Biochemist: How does a binder grip a surface where acidic side chains crowd around nonpolar ones? That is the problem posed by this site on a DUF6894 domain-containing protein from Methylobacterium.

The target sequence is: MPHYFFDIHDHELSHQDDEGSEWPDTTSAQSQGRRLLADIARDEASRYDPLHLSVSIRDAQRRVVATCALSLASTPVG

The starting minibinder, 75 residues long, is: HLSQAEIDRNNEAMKAFMFGMLLPIILEKNKELGRKASPEEIAEIAKEGFKKIPSPYHHLLPLVTFRLQREIRNQ

Modelled complex:
């Protein structure tokens, strides 16, 4: 099963995934990347505004083959 | 034979468990160091912690590590 690495970023931190995990294809790895970001947002959205996160998905050759991003912000009215 | 909903619940429980277990360890490390643990030091602590749980959960490592790094940065 193909192996992928999920590097997660915000504006200051960048965590490189040295272990990786196995997923059937890049589409499945992208779905996992979106899930990772949604999980962080669910846990942190009430504490942080704005929240800007991204994941870079690398294949077994360590090349970035996809990215996902999540941005959450409040805009006051009035 | 687990449904997707059961798999998701187990992953959620394991994430919460690992975060709750590892954060106090990192905070104690900060006291011992007299400074905040670096992102690399936090990653090593998380990696060691994940060796103790079943391998189907190891895909959670980058998530838990990044959340710990963010939490310590915001201390």
């Amino acid at each position: 099963m193909p192996h992928y690495f999920f590097d997660i970023h915000d504006h200051e931190l960048s965590h490189q995934d040295d272990e990786g995990s196995e997923w059937p294809d890049t589409t499945s790895a992208q779905s996992q990347g979106r899930r990772l970001l949604a999980d962080i947002a669910r846990d942190e959205a009430s504490r942080y505004d704005p929240l800007h996160l991204s994941v870079s998905i690398r294949d077994a050759q360590r090349r970035v083959v996809a990215t996902c991003a999540l941005s959450l912000a409040s805009t006051p009215v009035g | 034979h687990l449904s997707q909903a059961e798999i998701d619940r187990n992953n959620e429980a394991m994430k919460a468990f690992m975060f709750g277990m590892l954060l106090p360890i990192i905070l104690e490390k900060n006291k011992e160091l007299g400074r905040k643990a670096s992102p690399e030091e936090i990653a090593e602590i998380a990696k060691e912690g994940f060796k103790k749980i079943p391998s189907p959960y190891h895909h959670l490592l980058p998530l838990v590590t990044f959340r710990l790094q963010r939490e310590i940065r915001n201390q």

Structural biologist: Covering nonpolar surface usually helps, but stripping water from nearby charges has a cost. All the structures and outcomes we discuss are model predictions, not experimental findings.

Biochemist: What does H59F, in the binder's third helix, do?

Structural biologist: It is predicted to bind better and becomes the baseline, the design that further changes build on. Histidine rests against the target's W23, while phenylalanine touches both W23 and Q32. The larger, less polar ring probably covers this patch more fully.

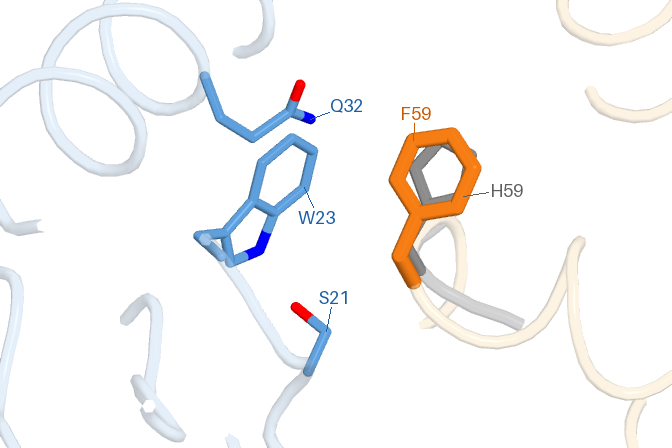
H59F beside target S21, W23 and Q32, with the old side chain gray, the new one orange and target residues blue. Dashes in these pictures mark polar contacts in a single prediction; some don't hold up in repeat predictions, and the text doesn't count them.

Biochemist: And F66L, further along that helix?

Structural biologist: Predicted binding is far worse, so F66 stays. Its ring lies against target I8, H9, D10, L13 and H15. The leucine version has no reliable bound arrangement, so I can only infer that the broad ring is missed.

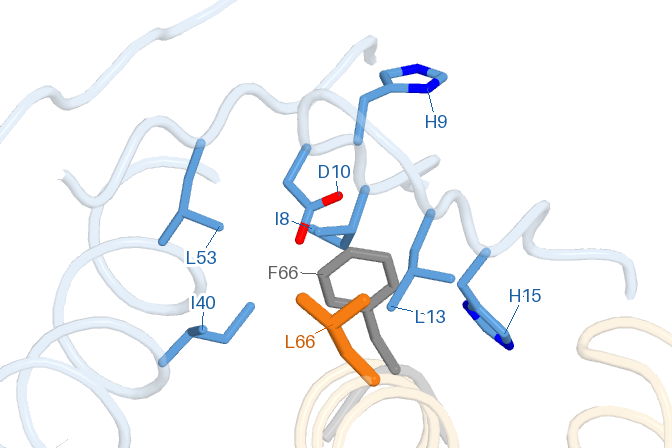
F66L among target I8, H9, D10, L13 and H15.

Biochemist: What about P39W in the second helix?

Structural biologist: That design is predicted to bind much worse and is dropped. Proline touches target L13. Tryptophan reaches E12 as well, but binder F66 loses target H15 and binder R73 loses target L13. The bulk may disturb how the third helix sits.

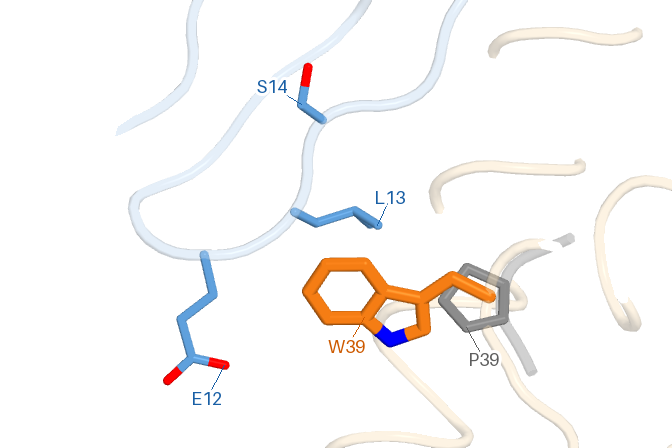
P39W near target E12, L13 and S14.

Biochemist: How does P39Y fare?

Structural biologist: Far worse too in predicted binding, so proline remains. Tyrosine still meets target L13, and some contacts form elsewhere, but the same losses recur. There seems to be little room for a large ring.

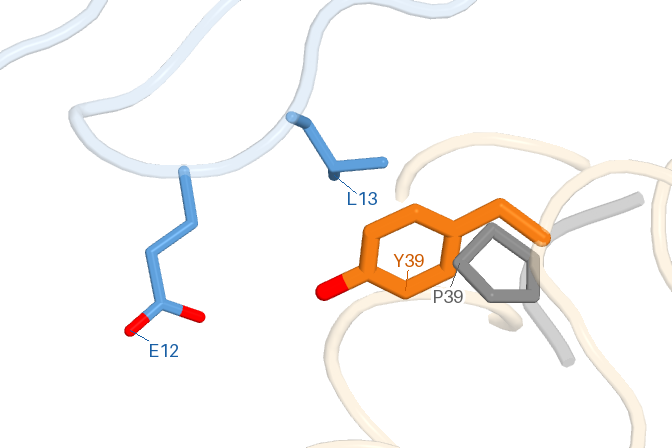
P39Y beside target E12 and L13.

Biochemist: Back on the third helix, what happens with F66R?

Structural biologist: It is expected to bind much worse, and the baseline stands. Arginine trades the ring's contacts for salt bridges to target D10 and E44 and contact with I40. Even on an acidic surface, charge pairing apparently cannot replace that packing.

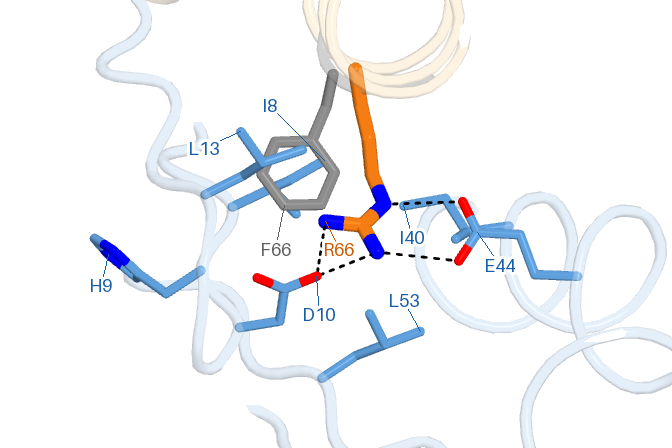
F66R with target I8, D10, L13, I40 and E44.

Biochemist: The next step is K47Y, in the second helix.

Structural biologist: Predicted binding is about the same, and lysine stays. Its salt bridge to target E19 gives way to tyrosine lying against that residue. The interactions may be of similar value, or neither may matter much.

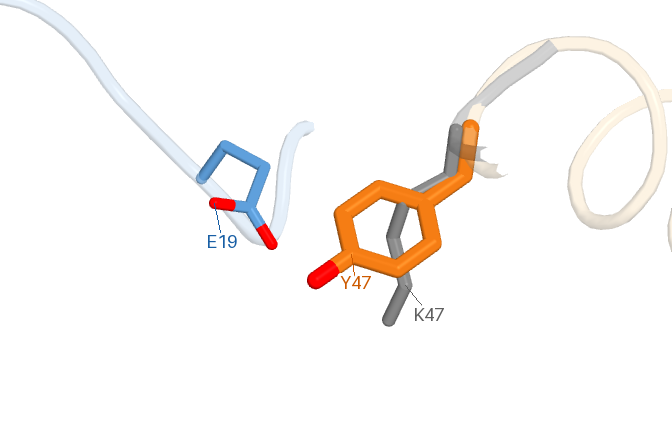
K47Y next to target E19.

Biochemist: What does the charge reversal K15E do in the first helix?

Structural biologist: It leaves predicted binding essentially unchanged and is not adopted. Lysine pairs with target D39 but sits near the positive R42, whereas glutamate sits near the negative D39 and D43. Charge at this binder position seems to count for little.

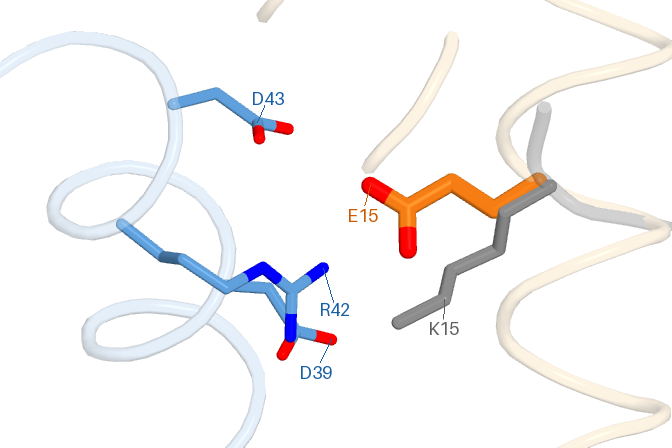
K15E near target D39, R42 and D43.

Biochemist: And R70Y, in the third helix?

Structural biologist: This one is predicted to bind far worse, so it is set aside. Arginine bridges to target D10 and E44; tyrosine instead leans on L13, E44 and Y48, while binder F66 loses target H15. This step alone cannot separate the lost charge from the added ring.

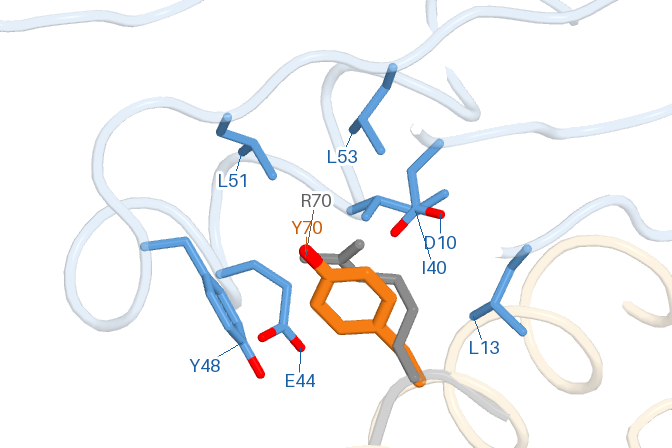
R70Y among target D10, L13, E44 and Y48.

Biochemist: What comes of L61Y, earlier in that helix?

Structural biologist: Much worse predicted binding, so leucine is retained. Tyrosine keeps leucine's contact with target E19 and adds H15, which binder F66 no longer touches. The new contact may come at the expense of a more useful one.

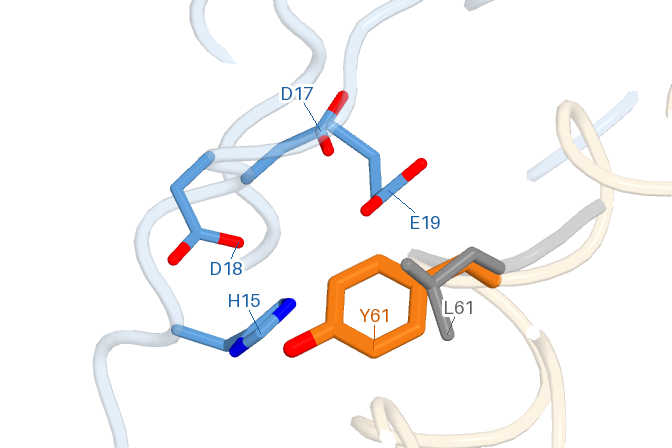
L61Y beside target H15, D17, D18 and E19.

Biochemist: How about R67H, in the same helix?

Structural biologist: It is predicted to bind far worse, and R67 stays. In the baseline, arginine lies along target I40 and D43 and forms salt bridges with D39 and D43. The histidine variant cannot be placed with confidence. A shorter, mostly neutral side chain presumably cannot supply those bridges.

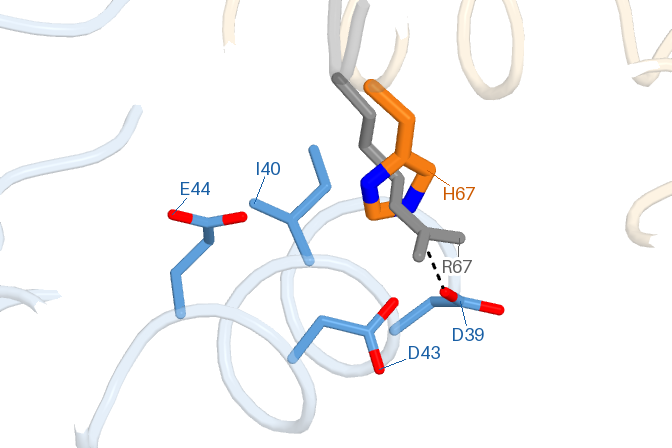
R67H near target D39, I40, D43 and E44.

Biochemist: What does F66H give?

Structural biologist: A design expected to bind much worse, which is discarded. Histidine keeps target I8 and D10, reaches I40 and hydrogen-bonds to E44, but gives up H9, L13 and H15. A small polar ring seems a poor substitute for phenylalanine.

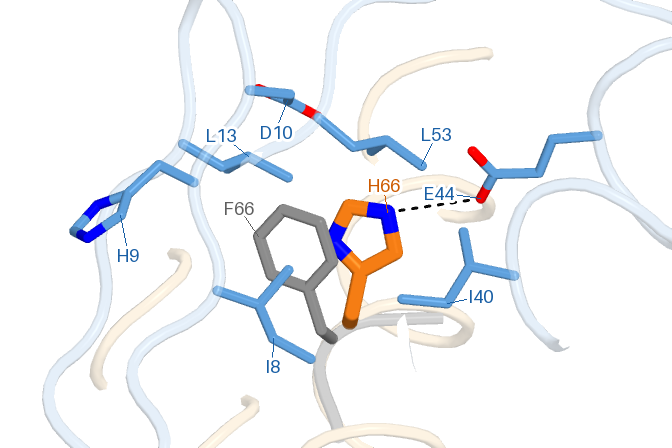
F66H with target I8, H9, D10, L13, I40 and E44.

Biochemist: Returning to binder position 59, what about F59V?

Structural biologist: Valine is predicted to bind worse, so phenylalanine is kept. Where the ring sits against target W23 and Q32, valine only grazes them, along with S21 and L36. It probably lacks the reach, and a new hydrogen bond from binder H58 to target E19 does not compensate.

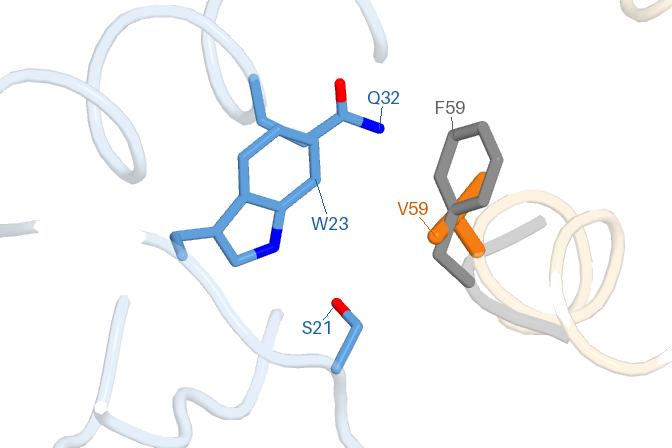
F59V beside target S21, W23 and Q32.

Biochemist: And R70M?

Structural biologist: It is predicted to bind better and joins H59F in the baseline. The salt bridges to target D10 and E44 go, and methionine settles against I40, E44 and Y48. Binder R73 also gains a hydrogen bond to target Y48. Since those bridges are dispensable, tyrosine's trouble here may be its rigid bulk, where a flexible nonpolar chain can fit.

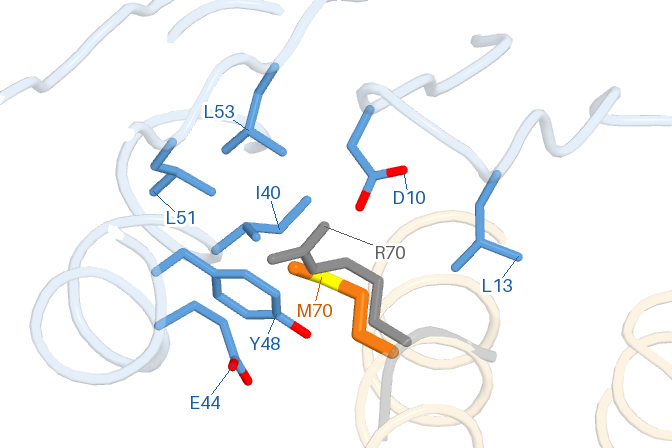
R70M among target D10, I40, E44 and Y48.

Biochemist: What happens with L63E, also in the third helix?

Structural biologist: Predicted binding is better, and this change enters the baseline too. Leucine touches target L36, D39 and I40. Glutamate keeps only the I40 packing and brings negative charge near D39 and D43, which would ordinarily be unfavorable. Elsewhere, binder Q69 regains target H15 and binder E71 is no longer close to target E44, but the contacts do not clearly explain the gain.

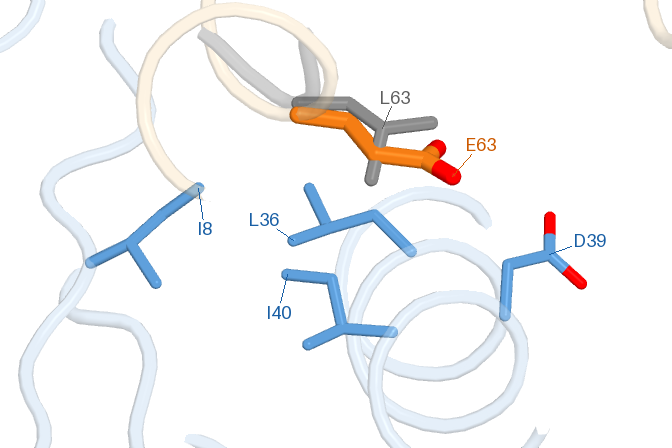
L63E near target I8, L36, D39 and I40.

Biochemist: How does F66Y compare with that baseline?

Structural biologist: It is predicted to bind far worse and is not kept. Tyrosine hydrogen-bonds to target D10 and touches I40 and L53, retaining I8 and L13 but losing H9 and H15. Binder P62 and T65 also lose target D17 and H15, respectively. Accommodating the hydroxyl may shift the helix.

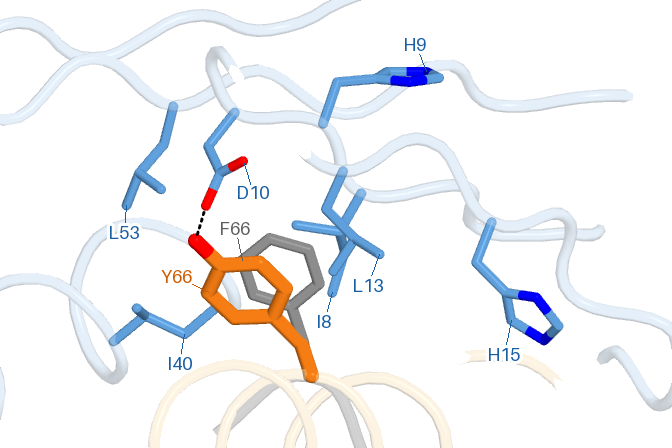
F66Y with target I8, H9, D10, L13, H15, I40 and L53.

Biochemist: And F66I?

Structural biologist: Computed binding is much worse, so F66 remains. Isoleucine touches target I8, L13 and I40 but misses the ring's partners H9, D10 and H15. Being nonpolar appears insufficient without the flat shape.

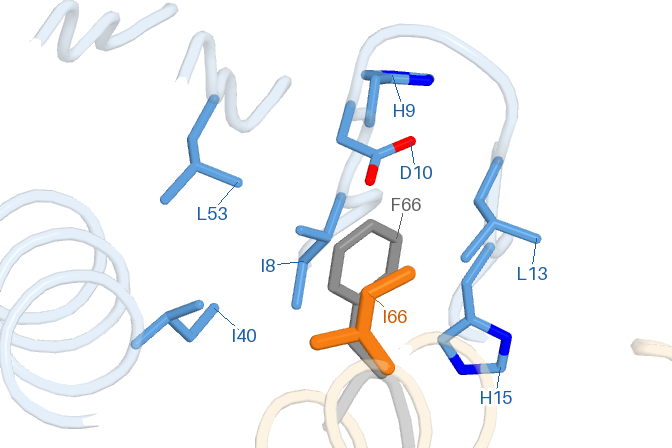
F66I among target I8, H9, D10, L13, H15 and I40.

Biochemist: Which design comes out best overall?

Structural biologist: The one carrying H59F, L63E and R70M. It is predicted to bind far better than the start, and its interface is modelled with confidence.

Its sequence is: HLSQAEIDRNNEAMKAFMFGMLLPIILEKNKELGRKASPEEIAEIAKEGFKKIPSPYHFLLPEVTFRLQMEIRNQ

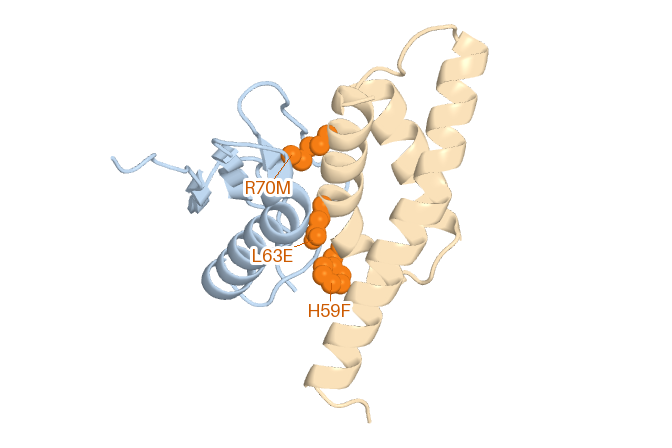
The whole final complex, with the target pale blue, the binder pale orange and the side chains from H59F, L63E and R70M as orange spheres.

Biochemist: So what does this target want from a binder?

Structural biologist: The predictions favor an interface carried by the binder's third helix. They prefer phenylalanine at 66, against target I8, H9, D10, L13 and H15, over every substitute tried. They also favor phenylalanine at 59 against target W23 and Q32, arginine at 67 paired with target D43, and flexible methionine at 70 against target E44 and Y48. Glutamate is preferred to leucine at 63, for unclear reasons.

Binder positions 15 and 47 each tolerate the change tried. The predictions argue against large rings at binder positions 39, 61 and 70, against a small side chain like valine at 59, and against assuming that an acidic target always rewards positive charge.